Side-chain replacements in an antibody Fv directed at a flagellar operon protein

The site on this Bacteriovoracales flagellar operon protein posed a problem of mixed chemistry. A binder had to accommodate lysines and arginines, glutamates on helices, and histidines that can both hydrogen-bond and pack. All structures were computed, and every effect reported here rested on a prediction of the interface, with nothing measured.

Target sequence: MERVTHQLTISKHAKKRLLERQIHFSENDYSRLNEAAHKLKLKGVKESLVITDDAAFILDIDRYCLITAVNKDELSDNIFTKIDATMIL

Starting Fv: VH: QVQLVQSGAEVKKPGSSVKVSCKASGGIFSGFPIHWVRQAPGQGLEWMGEILPSRDETDYNQRFKGRVTITADESTSTAYMELSSLRSEDTAVYYCARLYVAGSEGPIDIWGQGTLVTVSS VL: DIVMTQTPLSLSVTPGQPASISCRSSQSVVNDYGDNLLHWYLQKPGQSPQLLIYEADDRFSGVPDRFSGSGSGTDFTLKISRVEAEDVGVYYCMQNLYLPLTFGQGTKLEIK

The two are predicted to dock like this:
């Protein structure tokens, strides 16, 4: 049975992080991340860090899910493991 | 303030085709799937398929195998659903929709007004 | 295809009384991150469907708090604590974890 892959799912954890960290996640942000996920899927990426002007997002490309988000200014304090690719938007 | 506005009602003969349009306004078109859902008179909701306009990528319900074609035109922010080889059983209201999309400003779920297609034998 | 089975199919309620609608999926609709991709819609007479509850238990914007959702995995419930006249219509559950997207058969709510 095939998973839905044209619609990026935002995990409950990611929703919580967006709110806690005051990261705006507008219709435009969703569209950009959804497009990024498609591009990364075509390249065979499984897990990616996607960086915007304001934030960094961790995407599970196989499951088409946004896992978490952090503010860009806190990026240097974080260690990301098992990331296959980084995409800067 | 995203809106989905559909083309008007149609009366068709069996064996013909119908093409219903769905124009998106007030929002971003390309990065969001547009779904098509139909409802025969007095019946439930049936998902027909979807398109992701930015990639021109479709998924179809196999129940309609070979009879439904979904397309999109980014320049006009319009999606289309064409159903061929119409039968009287295809008489239904056809909806386009953006089904539940999460966002920091709250989730989005938007439906068109529906298009009645009557197939009269 | 994932079959969504609603019970009851018809419900007649005195205003001010509670109502409860069950939806059972033939397979789990939980993703790998614990999200229940099960949603509830209301179609009022003559209108397009409208989202009430998303991801099993979250109310959509503008939905009154007398509506609540619960459940996980394969068993889900929509509750209305005190039914009002404007709640009349057909209620559908829908899953969007797997293709094809599937709806329940619908539950028609009427006022006694």

Binder residues carry the prefix HC (heavy chain) or LC (light chain), and unprefixed residues belong to the target. Numbering is sequential along each chain. Each mutant was made from and compared with the baseline, the best design up to that point.

1. The binder was changed by HC G31S, with no net effect on predicted binding. In CDR-H1, the glycine backbone had hydrogen-bonded to Asn34. The serine instead packed against Ser31 and hydrogen-bonded to it, apparently an even exchange. The starting design remained the baseline.

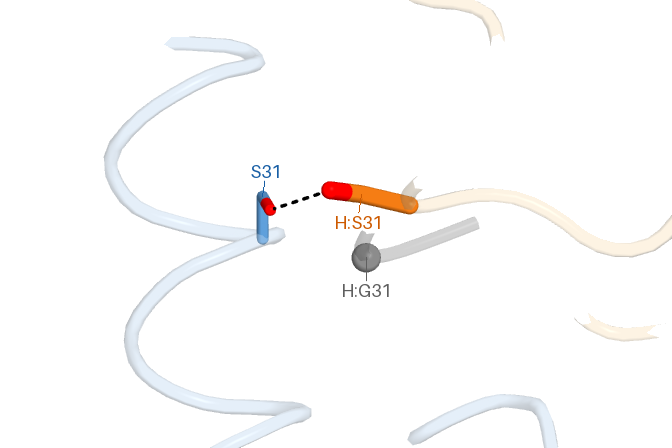
HC G31S beside Ser31, with the old residue in gray, the new side chain in orange and target residues in blue. The close-ups each come from a single predicted structure, whose polar contacts are dashed; the discussion ignores those that don't recur across predictions.

2. The modelled effect of HC P33I on binding was strongly detrimental. This CDR-H1 proline had rested against His6 and Gln7. The mutant could not be placed reliably on the target and was discarded. The compact proline ring may have shaped the loop in a way that branched isoleucine could not.

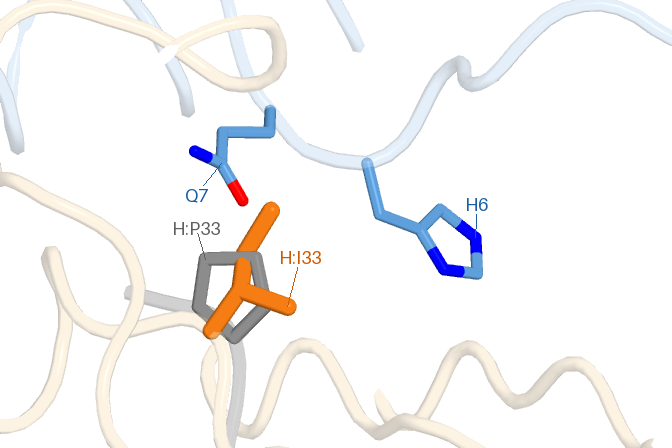
HC P33I laid onto the baseline pose, with His6 and Gln7.

3. The model suggested that HC F32N left affinity about where it was. The CDR-H1 phenylalanine had packed against Glu27, Tyr30 and Ser31. Asparagine kept the latter two contacts and hydrogen-bonded to Glu27, as did the HC Ile28 backbone. Polar bonding plausibly compensated for the lost ring, but the replacement was not retained.

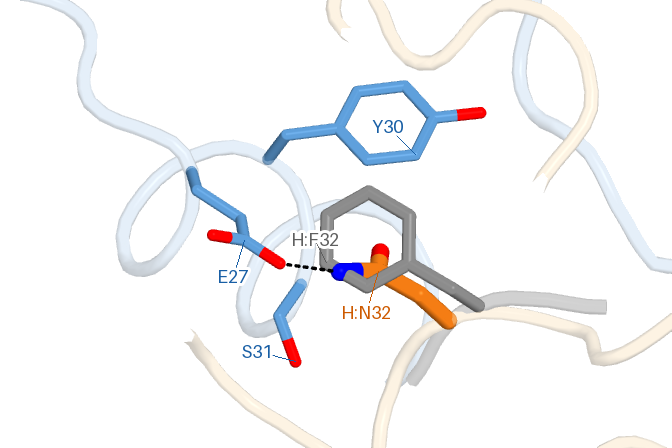
HC F32N with Glu27, Tyr30 and Ser31.

4. With HC A102F, predicted affinity was essentially maintained. The CDR-H3 alanine had touched Ile10, and phenylalanine reached Lys15 as well, while LC Glu55 lost its salt bridge to Lys12. There seemed to be room for a ring but little reward, and the baseline stood.

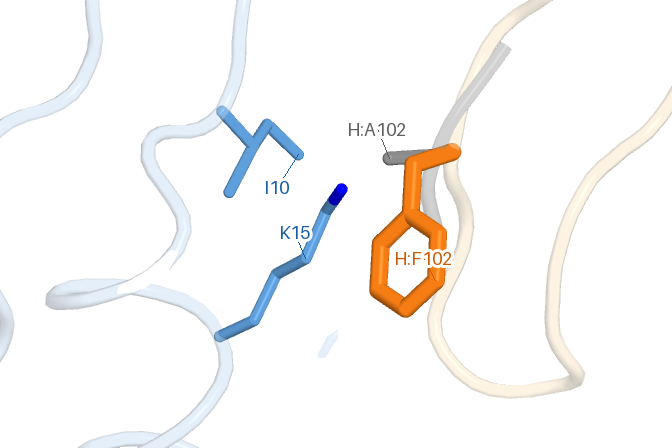
HC A102F with Ile10 and Lys15.

5. Changing the binder by LC L37W made no appreciable difference to computed binding. The CDR-L1 leucine had only grazed Thr9, whereas the larger tryptophan packed against it. LC Asp35 also gained packing with Lys12, and LC Tyr98 a hydrogen bond to Arg3. The contacts did not explain the lack of benefit, and leucine was kept.

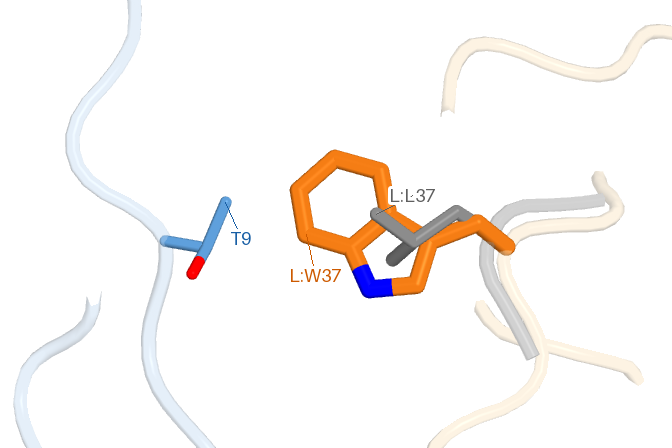
LC L37W beside Thr9.

6. The effect of HC L99Q on predicted binding was severely detrimental. The CDR-H3 leucine had hydrogen-bonded to Gln7 through its backbone, and the mutant gave no trustworthy pose. Because glutamine offers the same backbone groups, the nonpolar side chain may have been supporting the loop. The replacement was dropped.

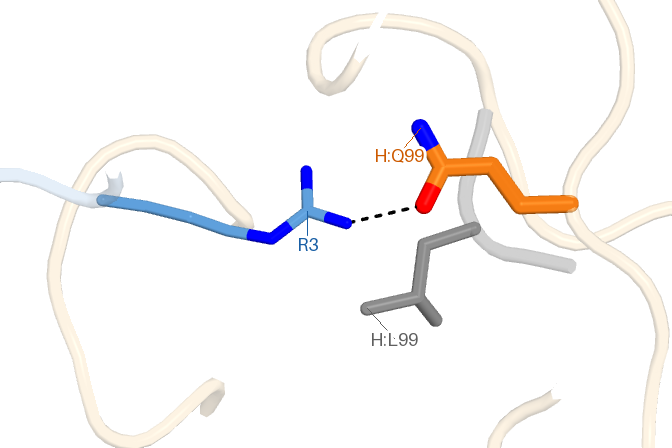
HC L99Q, shown with Arg3.

7. According to the model, LC L97I left affinity nearly unchanged. Both isomers packed against Arg3 from CDR-L3 and formed a main-chain hydrogen bond with Val4, so the position of the branch seemed unimportant. Elsewhere, HC Ser54 gained packing with Glu35 and the bridge from LC Glu55 to Lys12 was lost. The baseline was retained.

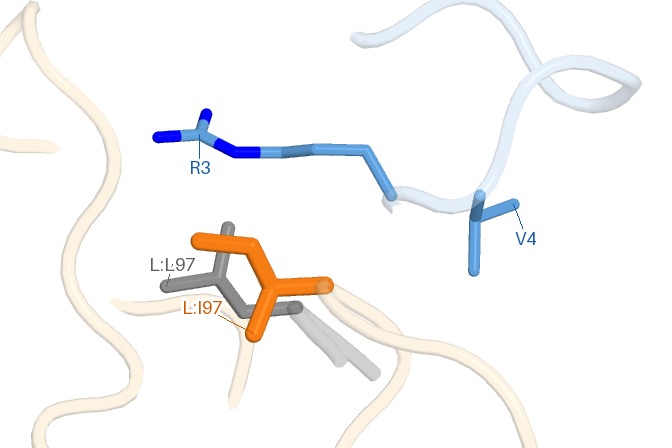
LC L97I with Arg3 and Val4.

8. For HC G31R, expected affinity worsened. Arginine lay against Ser31 without the glycine's backbone bond to Asn34. HC Ala102 gained contact with Tyr30, but HC Ile28 left Glu27 and LC Glu55 lost its bridge to Lys12. Since serine had given up the Asn34 bond harmlessly, arginine's bulk or charge was the likelier cause. Glycine stayed.

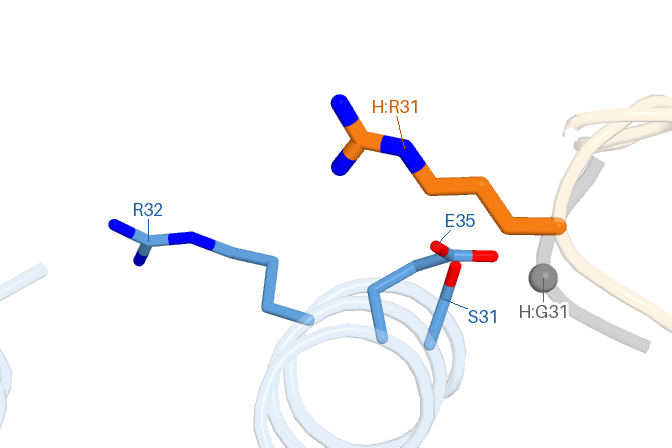
HC G31R with Ser31, Arg32 and Glu35.

9. The binder received HC D59Y, and no net change in modelled binding followed. In CDR-H2, the aspartate's hydrogen bond to His6 gave way to tyrosine packing on the same residue, suggesting that this histidine accepted either partner. HC Glu105 gained a hydrogen bond to His24, and LC Glu55 lost its bridge to Lys12. The mutant was not carried forward.

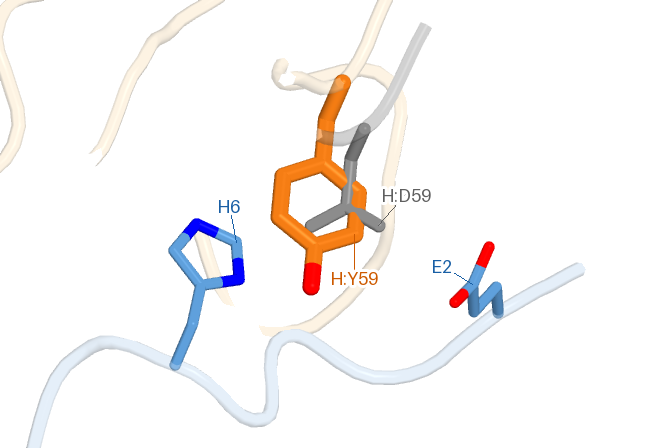
HC D59Y with Glu2 and His6.

10. The computed effect of HC I28K on binding was neutral. Isoleucine had packed against Glu27 and Asn28, whereas lysine lay against Ser31. The backbones of HC Ser30 and HC Gly31 gained hydrogen bonds to Ser31 and Glu35, respectively, HC Ser54 packed against Glu35, and the bridge from LC Glu55 to Lys12 was lost. CDR-H1 appeared to have found an equivalent fit, and the baseline stood.

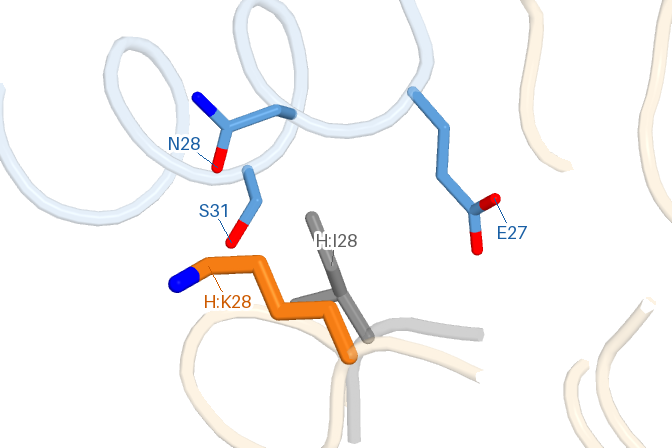
HC I28K with Glu27, Asn28 and Ser31.

11. The model indicated that HC T58I left affinity much as before. Threonine and isoleucine alike only brushed His6 from CDR-H2, although HC Ser54 gained packing with Glu35. The position was probably too peripheral for its polarity to matter, and threonine was kept.

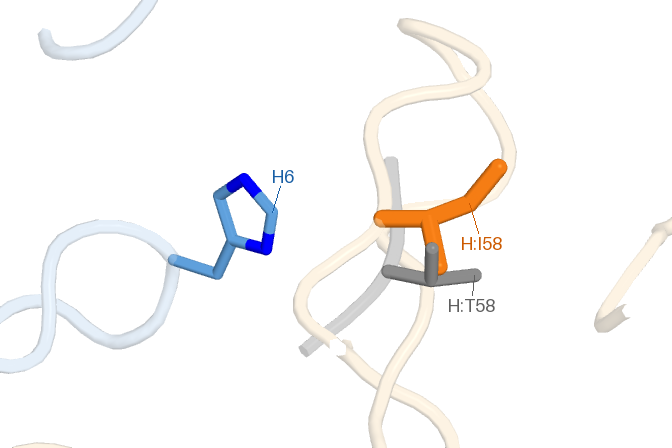
HC T58I beside His6.

12. With HC G27Y, predicted affinity fell sharply. The CDR-H1 glycine had made only marginal contact with Glu27, and no dependable pose emerged for the mutant, so contacts could not account for the loss. The loop may have needed glycine's backbone freedom or lacked space for a ring. The mutant was set aside.

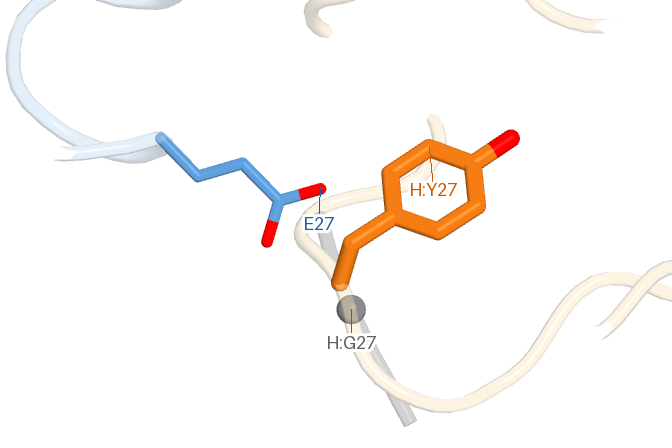
HC G27Y laid onto the baseline pose, with Glu27.

13. The binder was altered by LC D35E, with little consequence for predicted binding. Like aspartate, this CDR-L1 glutamate touched Ser11 and hydrogen-bonded to the Lys12 backbone. It also packed against Lys12, which lost its salt bridges to LC Glu55 and LC Asp57. That packing, with new contacts from LC Leu37 to Thr9 and HC Ser54 to Glu35, may have offset the loss. Aspartate was retained.

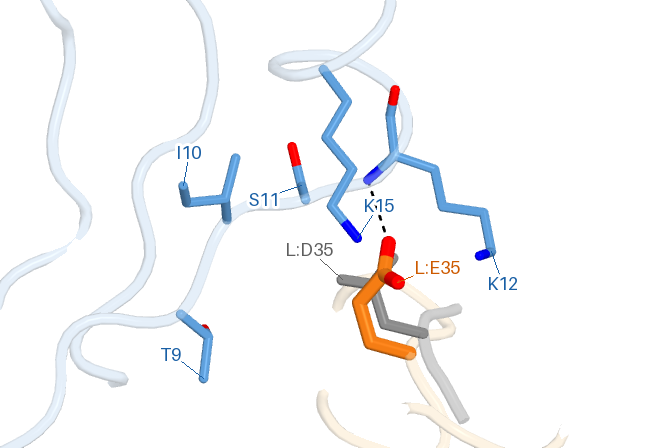
LC D35E with Thr9, Ile10, Ser11, Lys12 and Lys15.

14. The effect of HC E57D on modelled binding was strongly favorable. The CDR-H2 glutamate had hydrogen-bonded to His6 alone. Aspartate hydrogen-bonded to both His6 and His38 and packed against each, while HC Ser54 gained packing with Glu35. Removing one methylene preserved the charge and apparently placed the carboxylate where both histidines could engage it. This mutant became the baseline.

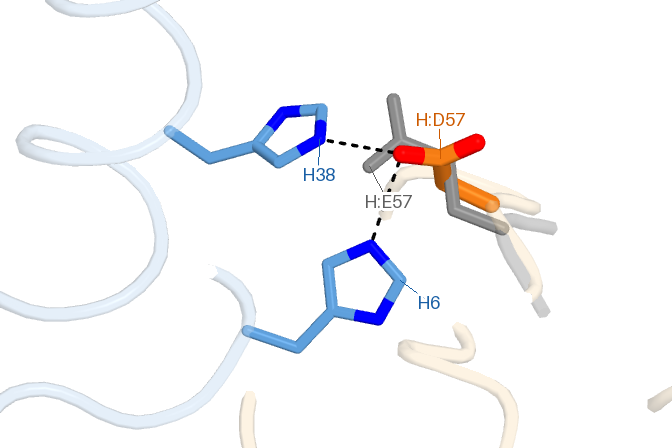
HC E57D with His6 and His38.

15. The model suggested that HC R55F left affinity higher than before. In the new baseline, this CDR-H2 arginine had hydrogen-bonded to His38 and packed against His38 and Lys39, close to the lysine's positive charge. Phenylalanine lay along the helix against Glu35, His38, Lys39 and Leu42. Relief of repulsion and broader packing probably outweighed the lost hydrogen bond. Elsewhere, HC Ile108 regained contact with Glu27 and HC Val101 lost contact with Gln7. The replacement was carried forward.

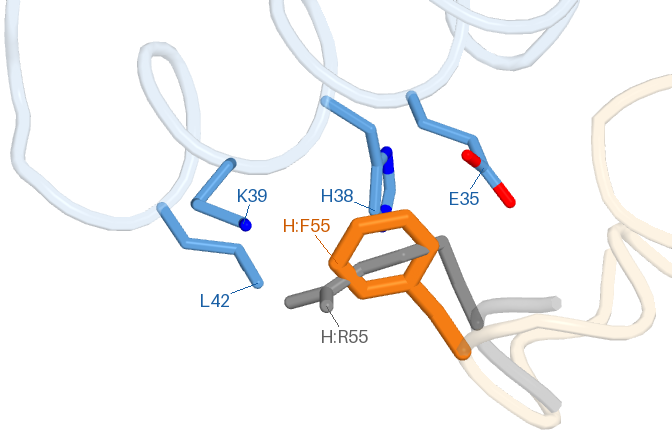
HC R55F with Glu35, His38, Lys39 and Leu42.

16. With HC G103T, expected affinity improved. The CDR-H3 glycine had scarcely reached Phe25, whereas threonine packed against Ser26, and HC Val101 recovered its contact with Gln7. A small branched side chain may have both filled a gap and steadied the loop. The replacement was retained.

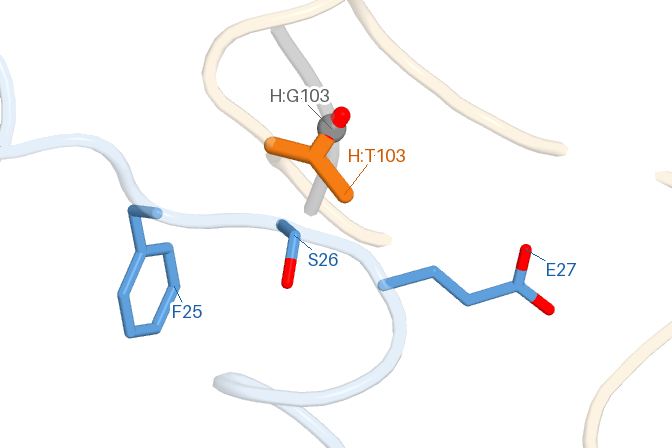
HC G103T with Phe25, Ser26 and Glu27.

The best design combined HC E57D, HC R55F and HC G103T. Its interface was modelled with confidence, and its predicted binding was far better than that of the starting Fv.

Final Fv: VH: QVQLVQSGAEVKKPGSSVKVSCKASGGIFSGFPIHWVRQAPGQGLEWMGEILPSFDDTDYNQRFKGRVTITADESTSTAYMELSSLRSEDTAVYYCARLYVATSEGPIDIWGQGTLVTVSS VL: DIVMTQTPLSLSVTPGQPASISCRSSQSVVNDYGDNLLHWYLQKPGQSPQLLIYEADDRFSGVPDRFSGSGSGTDFTLKISRVEAEDVGVYYCMQNLYLPLTFGQGTKLEIK

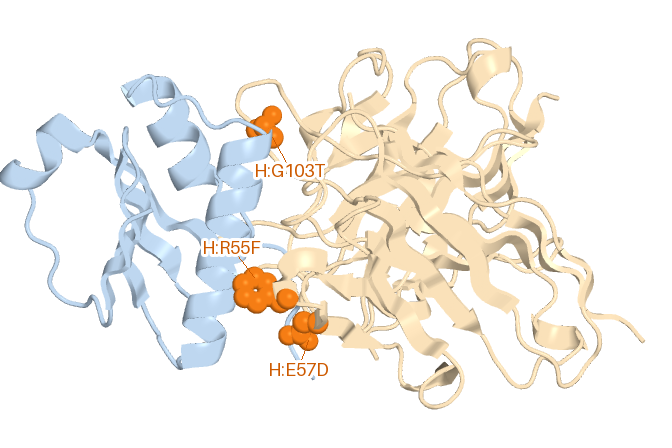
The final complex, with the target in pale blue, the binder in pale orange and side chains differing from the start as orange spheres.

Overall, the predictions favored a short acid at HC 57 beside His6 and His38, an uncharged aromatic at HC 55 along the helix from Glu35 to Leu42, and a small side chain such as threonine at HC 103 against Ser26. These sat within a broader interface. LC Asp32 paired with Arg3 and Arg63, and LC Glu55, LC Asp57 and LC Asp58 with Lys12, although the bridge from LC Glu55 was often lost without net cost. Aromatic LC Tyr33 packed against Cys65 and Ile67, while CDR-H3 and CDR-L3 used their backbones to bond to Gln7, Phe25, Glu2 and Val4.

The predictions also favored keeping HC Gly27, HC Pro33 and HC Leu99, where the one replacement tried at each was very costly, and a small residue at HC 31. They argued against arginine at HC 31 or beside Lys39, and gave no reason to add aromatic bulk at HC 59, HC 102 or LC 37.